The target is a diguanylate cyclase domain-containing protein from Shewanella, possibly just one domain of it.

Target sequence: MIFSFRNSGFRDPETGVYNQTYFLEVFNREWHRHLREKEQLTLVFLRPHLHETYHHPGLLESLTNNIEKCLLRATDMIARLDDDLFAIGLFNISDHGIEIVVERIEQCMDTFVQEYERDHSFSLGYKIAAVGCRPTREKSLETLFEKVDQLSDELEHNANQHLLSSM

Starting minibinder: PSPSPFSSSRAFLRILLRINIFMYDIEQGEVGEDSQEAMKEILDEAEEVFDEIEDDLSDRSVEELRRIFERLREELQQ

In silico complex, binder last:
């Protein structure tokens, strides 16, 4: 028997990025590919701070379209894991490459936020956590998710815009 | 220790990740012949956690996870 998440569709209807189930399936397959090829991948959590009183139709779609434009590599993927949580997968990427992409995401977010604040009476915040990993048999994909989750939680309690780590 | 409200949805994502990892291992022939029974046990655990944290999850996550559980349960029954 073979189970598949494909029947749940591939994309979040509000934003057009990948949905939760498709992201997990693809990322797991990429984990095994990177294990075989001895390459590094990165899991990124992007958490926009959306305040209920400032909820605007189409905001998330506009935000994700902006981020997709700054993901320049054909293998880069973005998905929505929860209402206010996005995951980005970066594949076959060096430590320096991770820094470059995170900085580019920040620049795109900062530009989006500045333009949004000019047109609206409130501010939009965000936090970025990223963990690079070269998979081995001794490392687990579960641990990678746990580390990114930990950094994302830590960011909610400090002033840093992002945290980068490796495992 | 109990996770924060922000990590309740991520704790459940980890369970879904374990299901996905297990399914991949089955497809590669790395799990024994009673894989259907093993998957049923994993789904039972996932549903117990889901029932405990459902109120902490977004409506989107609840809806997607219920569809996934229903589909997987149907495949396990036949």
């Amino acid at each position: 028997m073979i189970f598949s998440f494909r029947n749940s569709g591939f994309r979040d209807p509000e934003t057009g990025v990948y949905n939760q189930t498709y992201f997990l399936e693809v990322f797991n397959r990429e984990w095994h590919r990177h294990l075989r090829e001895k390459e590094q991948l990165t899991l990124v959590f992007l958490r926009p701070h959306l305040h209920e009183t400032y909820h605007h139709p189409g905001l998330l779609e506009s935000l994700t379209n902006n981020i997709e434009k700054c993901l320049l590599r054909a293998t880069d993927m973005i998905a929505r894991l929860d209402d206010d949580l996005f995951a980005i997968g970066l594949f076959n990427i060096s430590d320096h490459g991770i820094e470059i992409v995170v900085e580019r995401i920040e620049q795109c977010m900062d530009t989006f936020v500045q333009e949004y604040e000019r047109d609206h009476s409130f501010s939009l915040g965000y936090k970025i956590a990223a963990v690079g990993c070269r998979p081995t048999r001794e490392k687990s994909l579960e641990t990678l998710f746990e580390k990114v989750d930990q950094l994302s939680d830590e960011l909610e309690h400090n002033a840093n815009q992002h945290l980068l780590s490796s495992m | 220790p109990s996770p924060s409200p922000f990590s309740s949805s991520r704790a459940f994502l980890r369970i879904l990740l374990r299901i996905n990892i297990f399914m991949y291992d089955i497809e590669q022939g790395e799990v024994g012949e009673d894989s259907q029974e093993a998957m049923k046990e994993i789904l039972d655990e996932a549903e117990e956690v889901f029932d405990e944290i459902e109120d902490d999850l977004s409506d989107r996550s609840v809806e997607e996870l219920r569809r996934i559980f229903e589909r997987l349960r149907e495949e396990l029954q036949q």

Every structure and outcome here was computed, and nothing was measured in a laboratory.

## Candidate 1

S7L + R10N + L16F changed the binder's first helix. R10 had lain against target F45 and L85 and formed salt bridges with D149 and D153. S7 grazed target D149, and L16 met target Q20 and L24.

The candidate ranked lower than its parent, the starting design, and could not be placed reliably. Neutral asparagine cannot form arginine's salt bridges, a plausible cost, though the other swaps may have contributed.

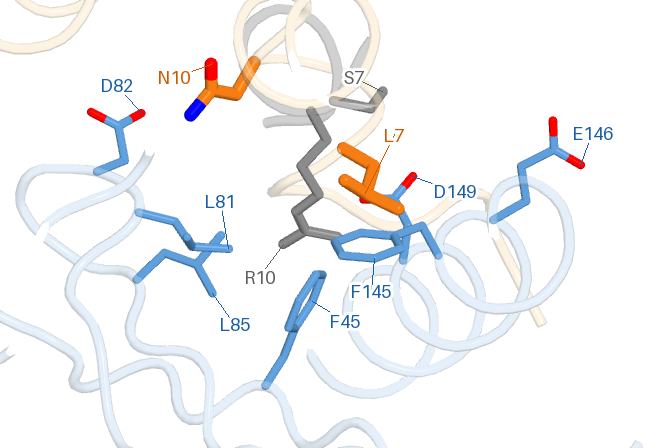
R10N and S7L laid onto the parent's pose near target F45, L85 and D149, with old side chains gray, new ones orange and target residues blue. In every panel, a dashed line is a polar contact in that particular model; the text goes by what most predictions agree on, which may be fewer bonds.

## Candidate 2

In Y24I + I68Y + R71I, the outgoing tyrosine had rested against target R29 and H32. I68 touched target F5, while R71 only brushed target N7 and S8.

The modelled interaction got weaker, leaving no dependable pose. Isoleucine lacks the flat ring that suits arginine and histidine neighbours, but the loss cannot be assigned to one swap.

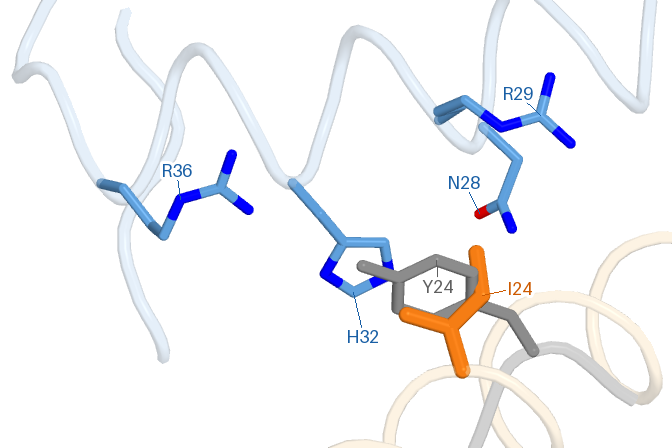
Y24I beside target N28, R29, H32 and R36.

## Candidate 3

F6R + R10K + S58T replaced the arginine bridging to target D149 and D153, along with two marginal contacts: F6 near target R47 and D153, and loop residue S58 near target D82 and D83.

This was a better predicted binder and became the parent. The binder's R6 formed a salt bridge with target D84, despite lying against the like-charged R47. K10 kept both aspartate bridges but left target F45 and L85, and T58 made no lasting contact. Extra charge pairing on this acidic surface probably helped, although no swap was tested alone.

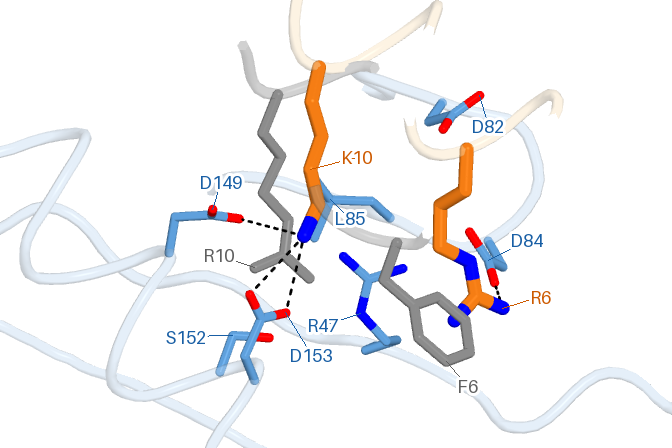
R10K and F6R with target R47, D84, D149 and D153.

## Candidate 4

L17M altered a first-helix leucine nestled against target L141, E142 and F145.

It ranked lower. Methionine kept target E142 and F145 and reached L24, but lost L141, while binder M23 and I68 lost target F3 and F5. Since both side chains are hydrophobic, leucine's branched shape seems to matter here.

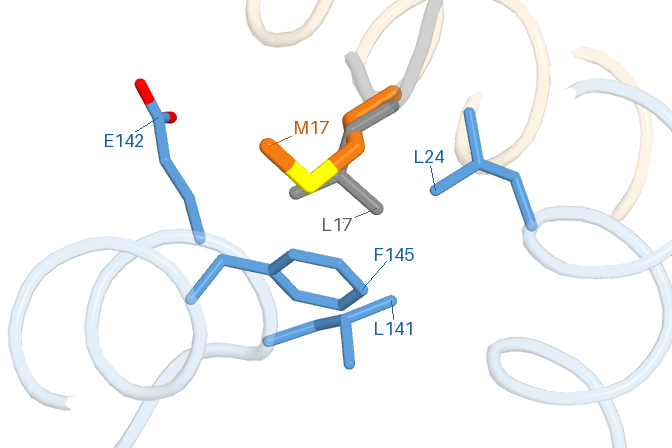
L17M among target L24, L141, E142 and F145.

## Candidate 5

E27A + I68G trimmed two side chains. E27, on the first helix, had a salt bridge with target R29, and I68, on the third, leaned on target F5.

The ranking was essentially unchanged, so the parent stayed. A27 and G68 merely skimmed target I2 and F5, respectively, while binder L16 picked up F5. Neither original contact appeared essential, perhaps partly because L16 compensated.

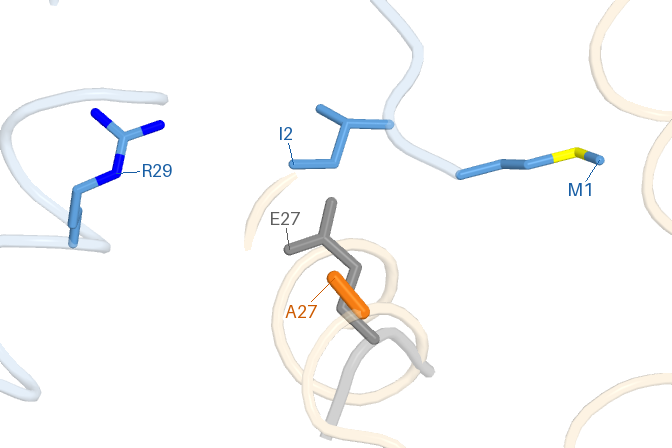
E27A near target M1, I2 and R29.

## Candidate 6

R18M + E75K removed a positive charge from the first helix and reversed a negative one on the third. In the parent, R18 only grazed target E142, and E75 had no persistent partner.

The result was a poorer predicted binder with an uncertain placement. Such faint original contacts do not explain the decline.

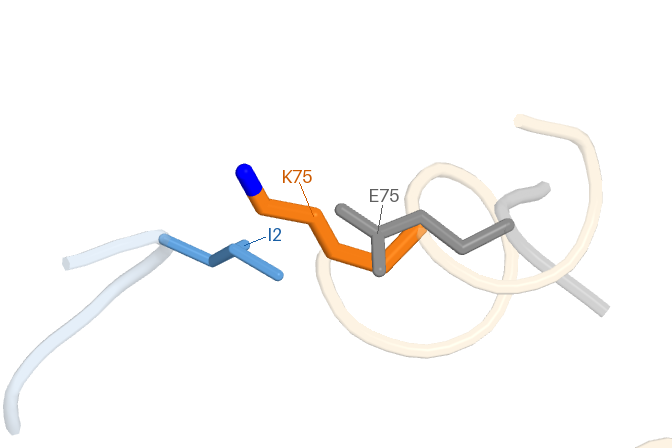
E75K laid onto the parent's pose near target I2.

## Candidate 7

L17K + R60H + E75K combined a swap at the leucine touching target L141, E142 and F145 with two at third-helix positions lacking regular contacts.

The modelled interaction got much weaker, and no trustworthy pose emerged. Placing a charge against leucine and phenylalanine is probably costly, though E75K had also featured in candidate 6's decline.

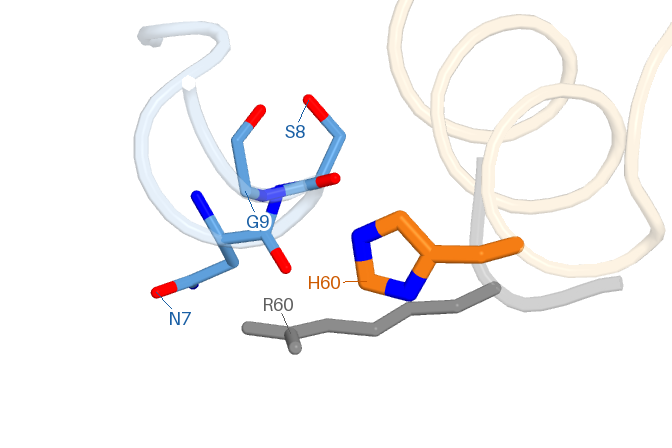
R60H laid onto the parent's pose beside target N7, S8 and G9.

## Candidate 8

Before L13K + M23F + R71Y, binder L13 sat against target Q20, L24 and L81. Both M23 and R71 touched target F3.

The candidate ranked lower. K13 kept target Q20 and L81 but lost L24, F23 met target I2 instead of F3, and Y71 found no stable partner. Binder K10 also lost its bridge to target D149. Lysine at 13 thus brought a charge without forming a salt bridge, one of several possible costs.

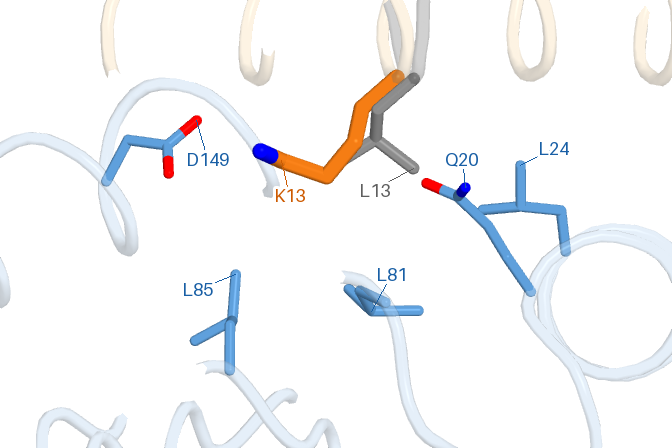
L13K with target Q20, L24, L81, L85 and D149.

## Candidate 9

R18Y + M23F + L72W introduced aromatic rings. R18 had been in light contact with target E142, while M23 and L72 both lay against target F3.

Predicted binding was far poorer, and the binder's position was unresolved. Bulkier side chains may have crowded the target's N-terminal segment, but without a reliable structure that remains a guess.

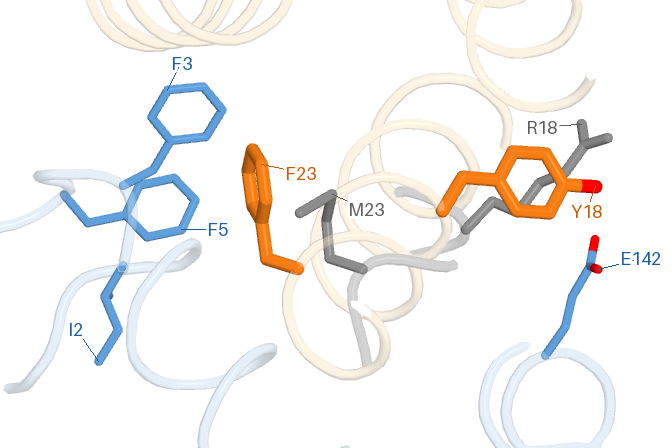
M23F and R18Y with target I2, F3, F5 and E142.

## Candidate 10

M23I + Y24D + D44A changed neighbours on the first helix, M23 against target F3 and Y24 against target R29 and H32. D44, on the second helix, had no consistent contact.

This candidate fell far below the parent and lacked a credible pose. As in candidate 2, losing the tyrosine ring is a suspect, though the accompanying swaps cloud the reading.

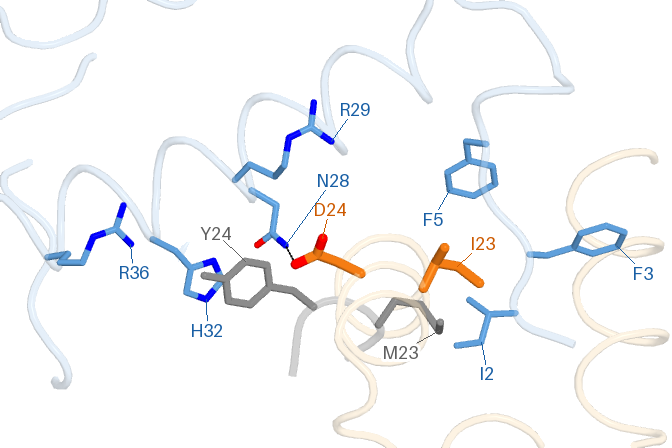
Y24D and M23I with target F3, F5, R29 and H32.

## Candidate 11

S61N replaced a third-helix serine that did not regularly reach the target.

The modelled interaction got stronger, and the swap was carried forward. N61 just reached target Q20, while binder L13 lost Q20 and binder R14 lost a salt bridge to target E146. The longer amide may suit a glutamine neighbour, but these contacts hardly account for the gain.

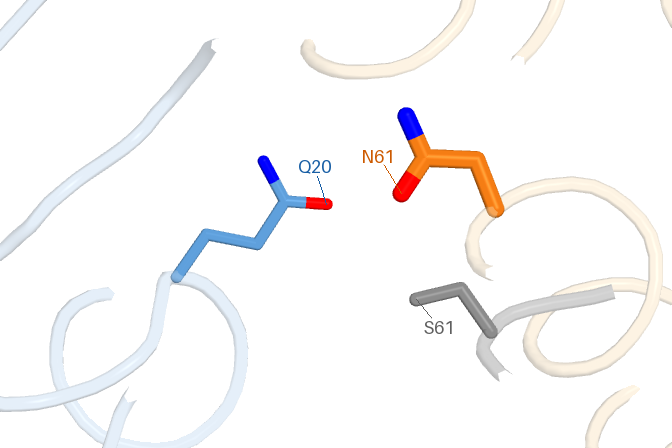
S61N near target Q20, with the old binder laid onto the new pose.

## Candidate 12

R14M + I68G exchanged a first-helix arginine, by now without a steady partner, and the isoleucine resting on target F5.

It ranked higher, and both swaps entered the parent. M14 lay along target E142 and E146, whereas G68 made no lasting contact. Binder L17 gained target L24, R18 bridged to target E142, and N61 hydrogen-bonded to target Q20, although R71 lost target F3.

Methionine may fit against the glutamates' carbon stems. Because I68G had been part of the neutral candidate 5, R14M is the likelier contributor, though it was not isolated.

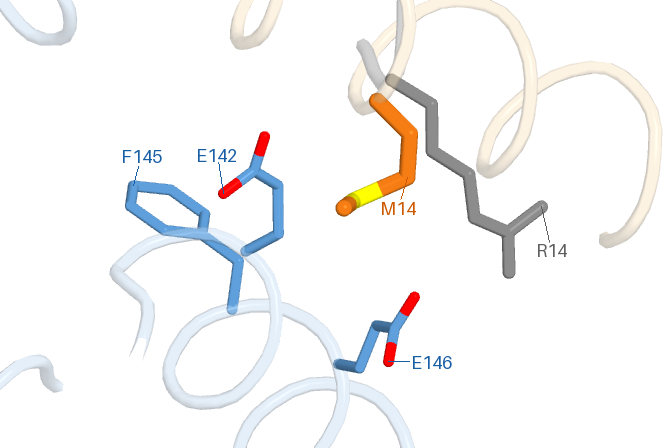
R14M against target E142, F145 and E146.

## Candidate 13

With L13R + N20V + E33P, the departing L13 had touched target L24 and L81, and N20 had touched target L24. E33, on the second helix, had no regular contact.

The trio gave a better predicted binder and became the parent. R13 stretched along target Q20, L81 and F145 and formed a salt bridge with D149. V20 met target F5, L24 and E25, while P33 stayed clear of the interface. Binder L16 and E64 gained target T21, as N61 and E64 lost hydrogen bonds to target Q20.

Arginine's longer reach may allow the charge pairing that lysine missed in candidate 8, and valine suits nonpolar neighbours. Either or both could explain the gain.

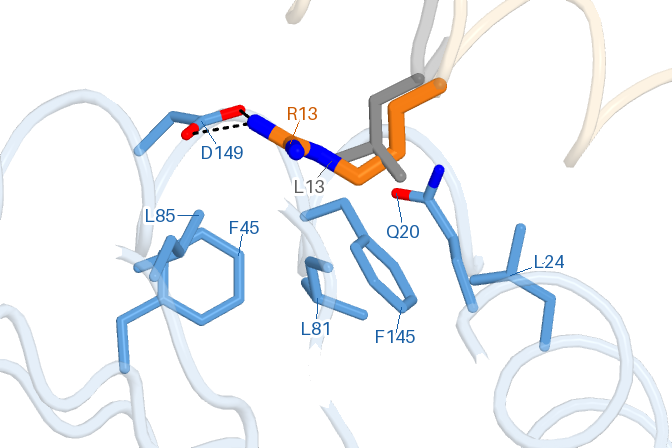
L13R with target Q20, L81, F145 and D149.

## Candidate 14

S2P + I26V + R60Q included two residues without steady target contacts, S2 in the opening loop and I26 on the first helix. R60 now touched target S8 and made a backbone hydrogen bond with target N7.

The modelled interaction became much weaker. Q60 only brushed target S8, and P2 and V26 remained out of contact. Binder I19, V20 and R67 all lost target F5, suggesting a looser hold on the target's N-terminal segment.

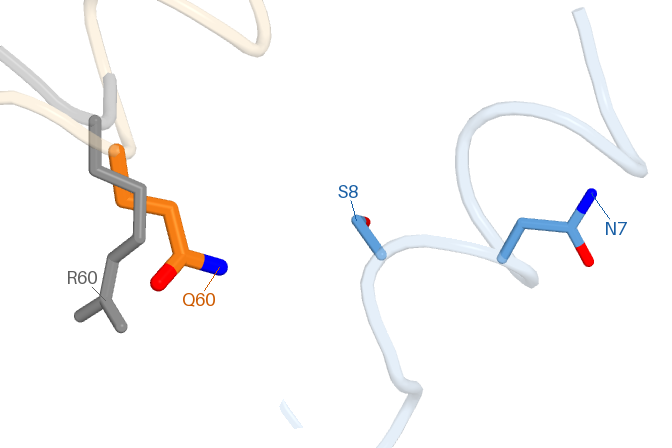
R60Q beside target N7 and S8.

## Candidate 15

I26V was next tested alone, removing one carbon from a side chain with no persistent target contact.

It ranked far lower. V26 made no steady contact either, yet binder V20 lost target F5, and R67 lost target F5 and N7. The effect seems indirect, perhaps through the packing of the binder's own helices. This swap could account for candidate 14's drop.

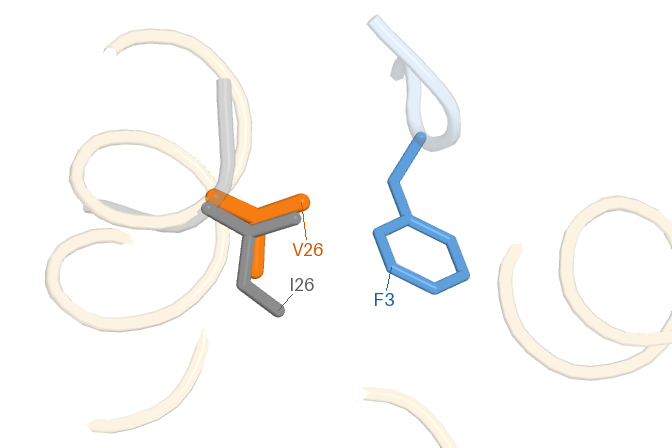
I26V with target F3.

## Candidate 16

R18K + D56A + R60Q revisited R60, the partner of target N7 and S8. R18 was again only grazing target E142, and D56, on the second helix, had no regular partner.

Predicted binding held about level, and the parent was retained. K18 formed a salt bridge with target E142, A56 stayed out of contact, and Q60 skimmed target N7 and S8. Binder R13 and R67 gained hydrogen bonds to target Q20 and N7, respectively. These gains may have offset the lost R60 contacts.

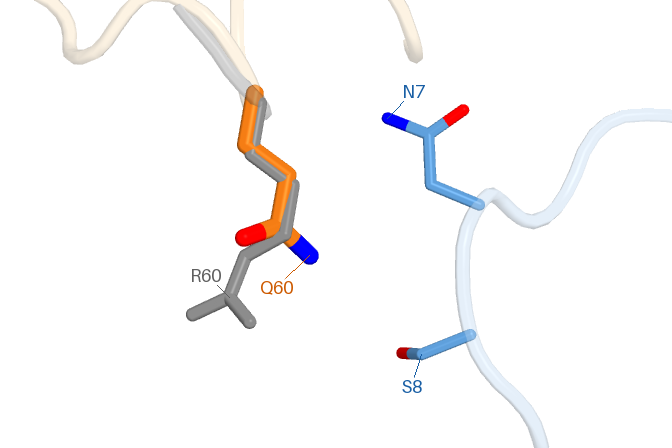
R60Q next to target N7 and S8.

## Candidate 17

M14F + L17K changed residues a helical turn apart. M14 had covered target E142, F145 and E146, and L17 was seated among target L24, L141, E142 and F145.

This was a far poorer predicted binder, and its pose shifted. F14 had no stable contact, K17 lost target L141, and binder V20 and E64 came away from target F5. Both replacements for L17 that gave a usable pose lost L141, suggesting that leucine fits best, though the rigid ring at 14 may also have hurt.

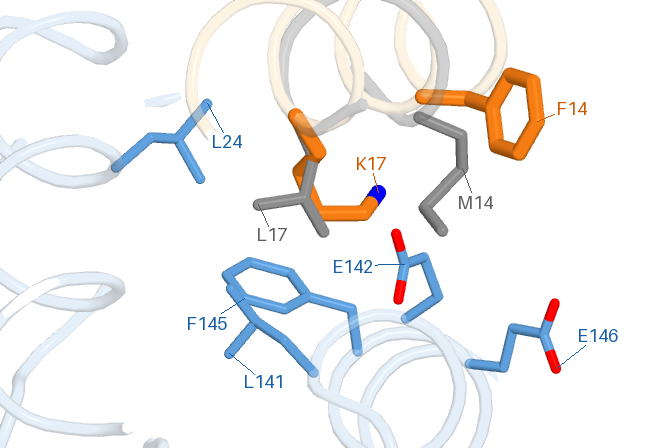
L17K and M14F among target L24, L141, E142, F145 and E146.

## Candidate 18

R18K + Y24D replaced the arginine skimming target E142 and the tyrosine lying against target R29 and H32.

The candidate ranked much lower. K18 stayed marginal, while D24 hydrogen-bonded to target N28 and bridged to R29, as did binder E27 to R29. However, D24 did not reach target H32, binder K10 lost its bridge to target D153, and V20 lost target F5. Since R18K was tolerated in candidate 16, the likelier lesson is that new polar contacts could not replace the ring's broad surface.

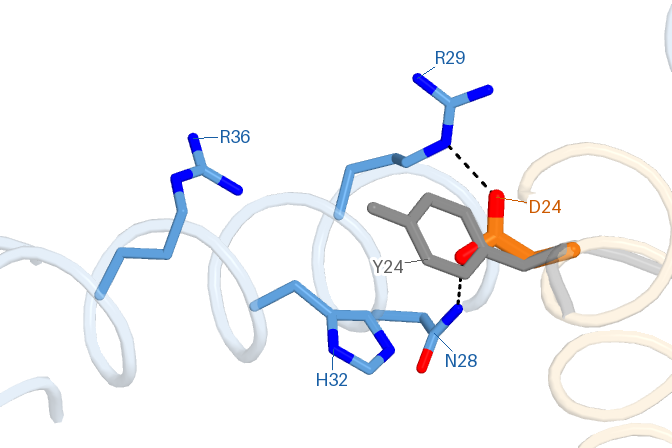
Y24D beside target N28, R29, H32 and R36.

## The resulting design

Candidate 13 was the best overall, ranking far above the start with a confidently predicted interface. It carried F6R + R10K + L13R + R14M + N20V + E33P + S58T + S61N + I68G.

Final sequence: PSPSPRSSSKAFRMILLRIVIFMYDIEQGEVGPDSQEAMKEILDEAEEVFDEIEDDLTDRNVEELRRGFERLREELQQ

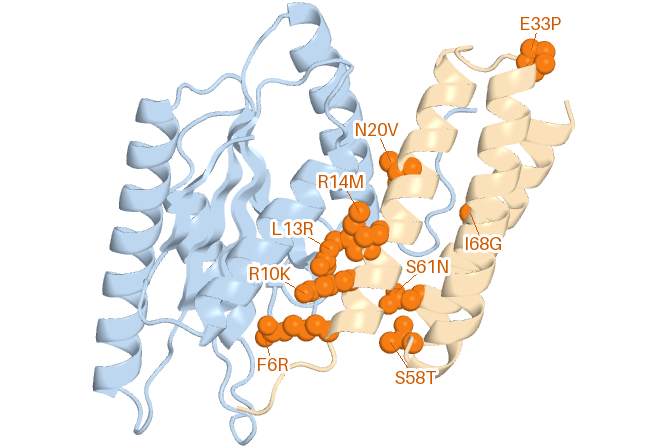
The whole final complex, with the target pale blue, the binder pale orange and side chains that differ from the start as orange spheres.

## What the predictions favor

The binder's first helix carries most of the interface. At one end, the predictions favor positive side chains facing the target's aspartates: R6 to D84, K10 to D153 and R13 to D149, with binder S9 hydrogen-bonding to target D82.

The middle of the helix calls for aliphatic side chains. Binder M14, L17 and I21 cover the target helix bearing L141, E142, F145 and E146, while binder L16, I19 and V20 gather around target F5, with L16 and V20 also reaching L24. Farther along, Y24 supplies a ring for target R29 and H32. On the binder's third helix, polar R60, E64 and R67 engage target F5 through S8 and T21, and position 68 tolerates glycine.

The predictions argue against replacing L17 or shortening I26, each of which was costly alone. With less certainty, because the swaps came in groups, they disfavor removing the charge at 10, losing the ring at 24, or adding rings at 14 and 23. Above all, they favor preserving the close fit around target F5 and L141, whose loosening repeatedly accompanied lower rankings.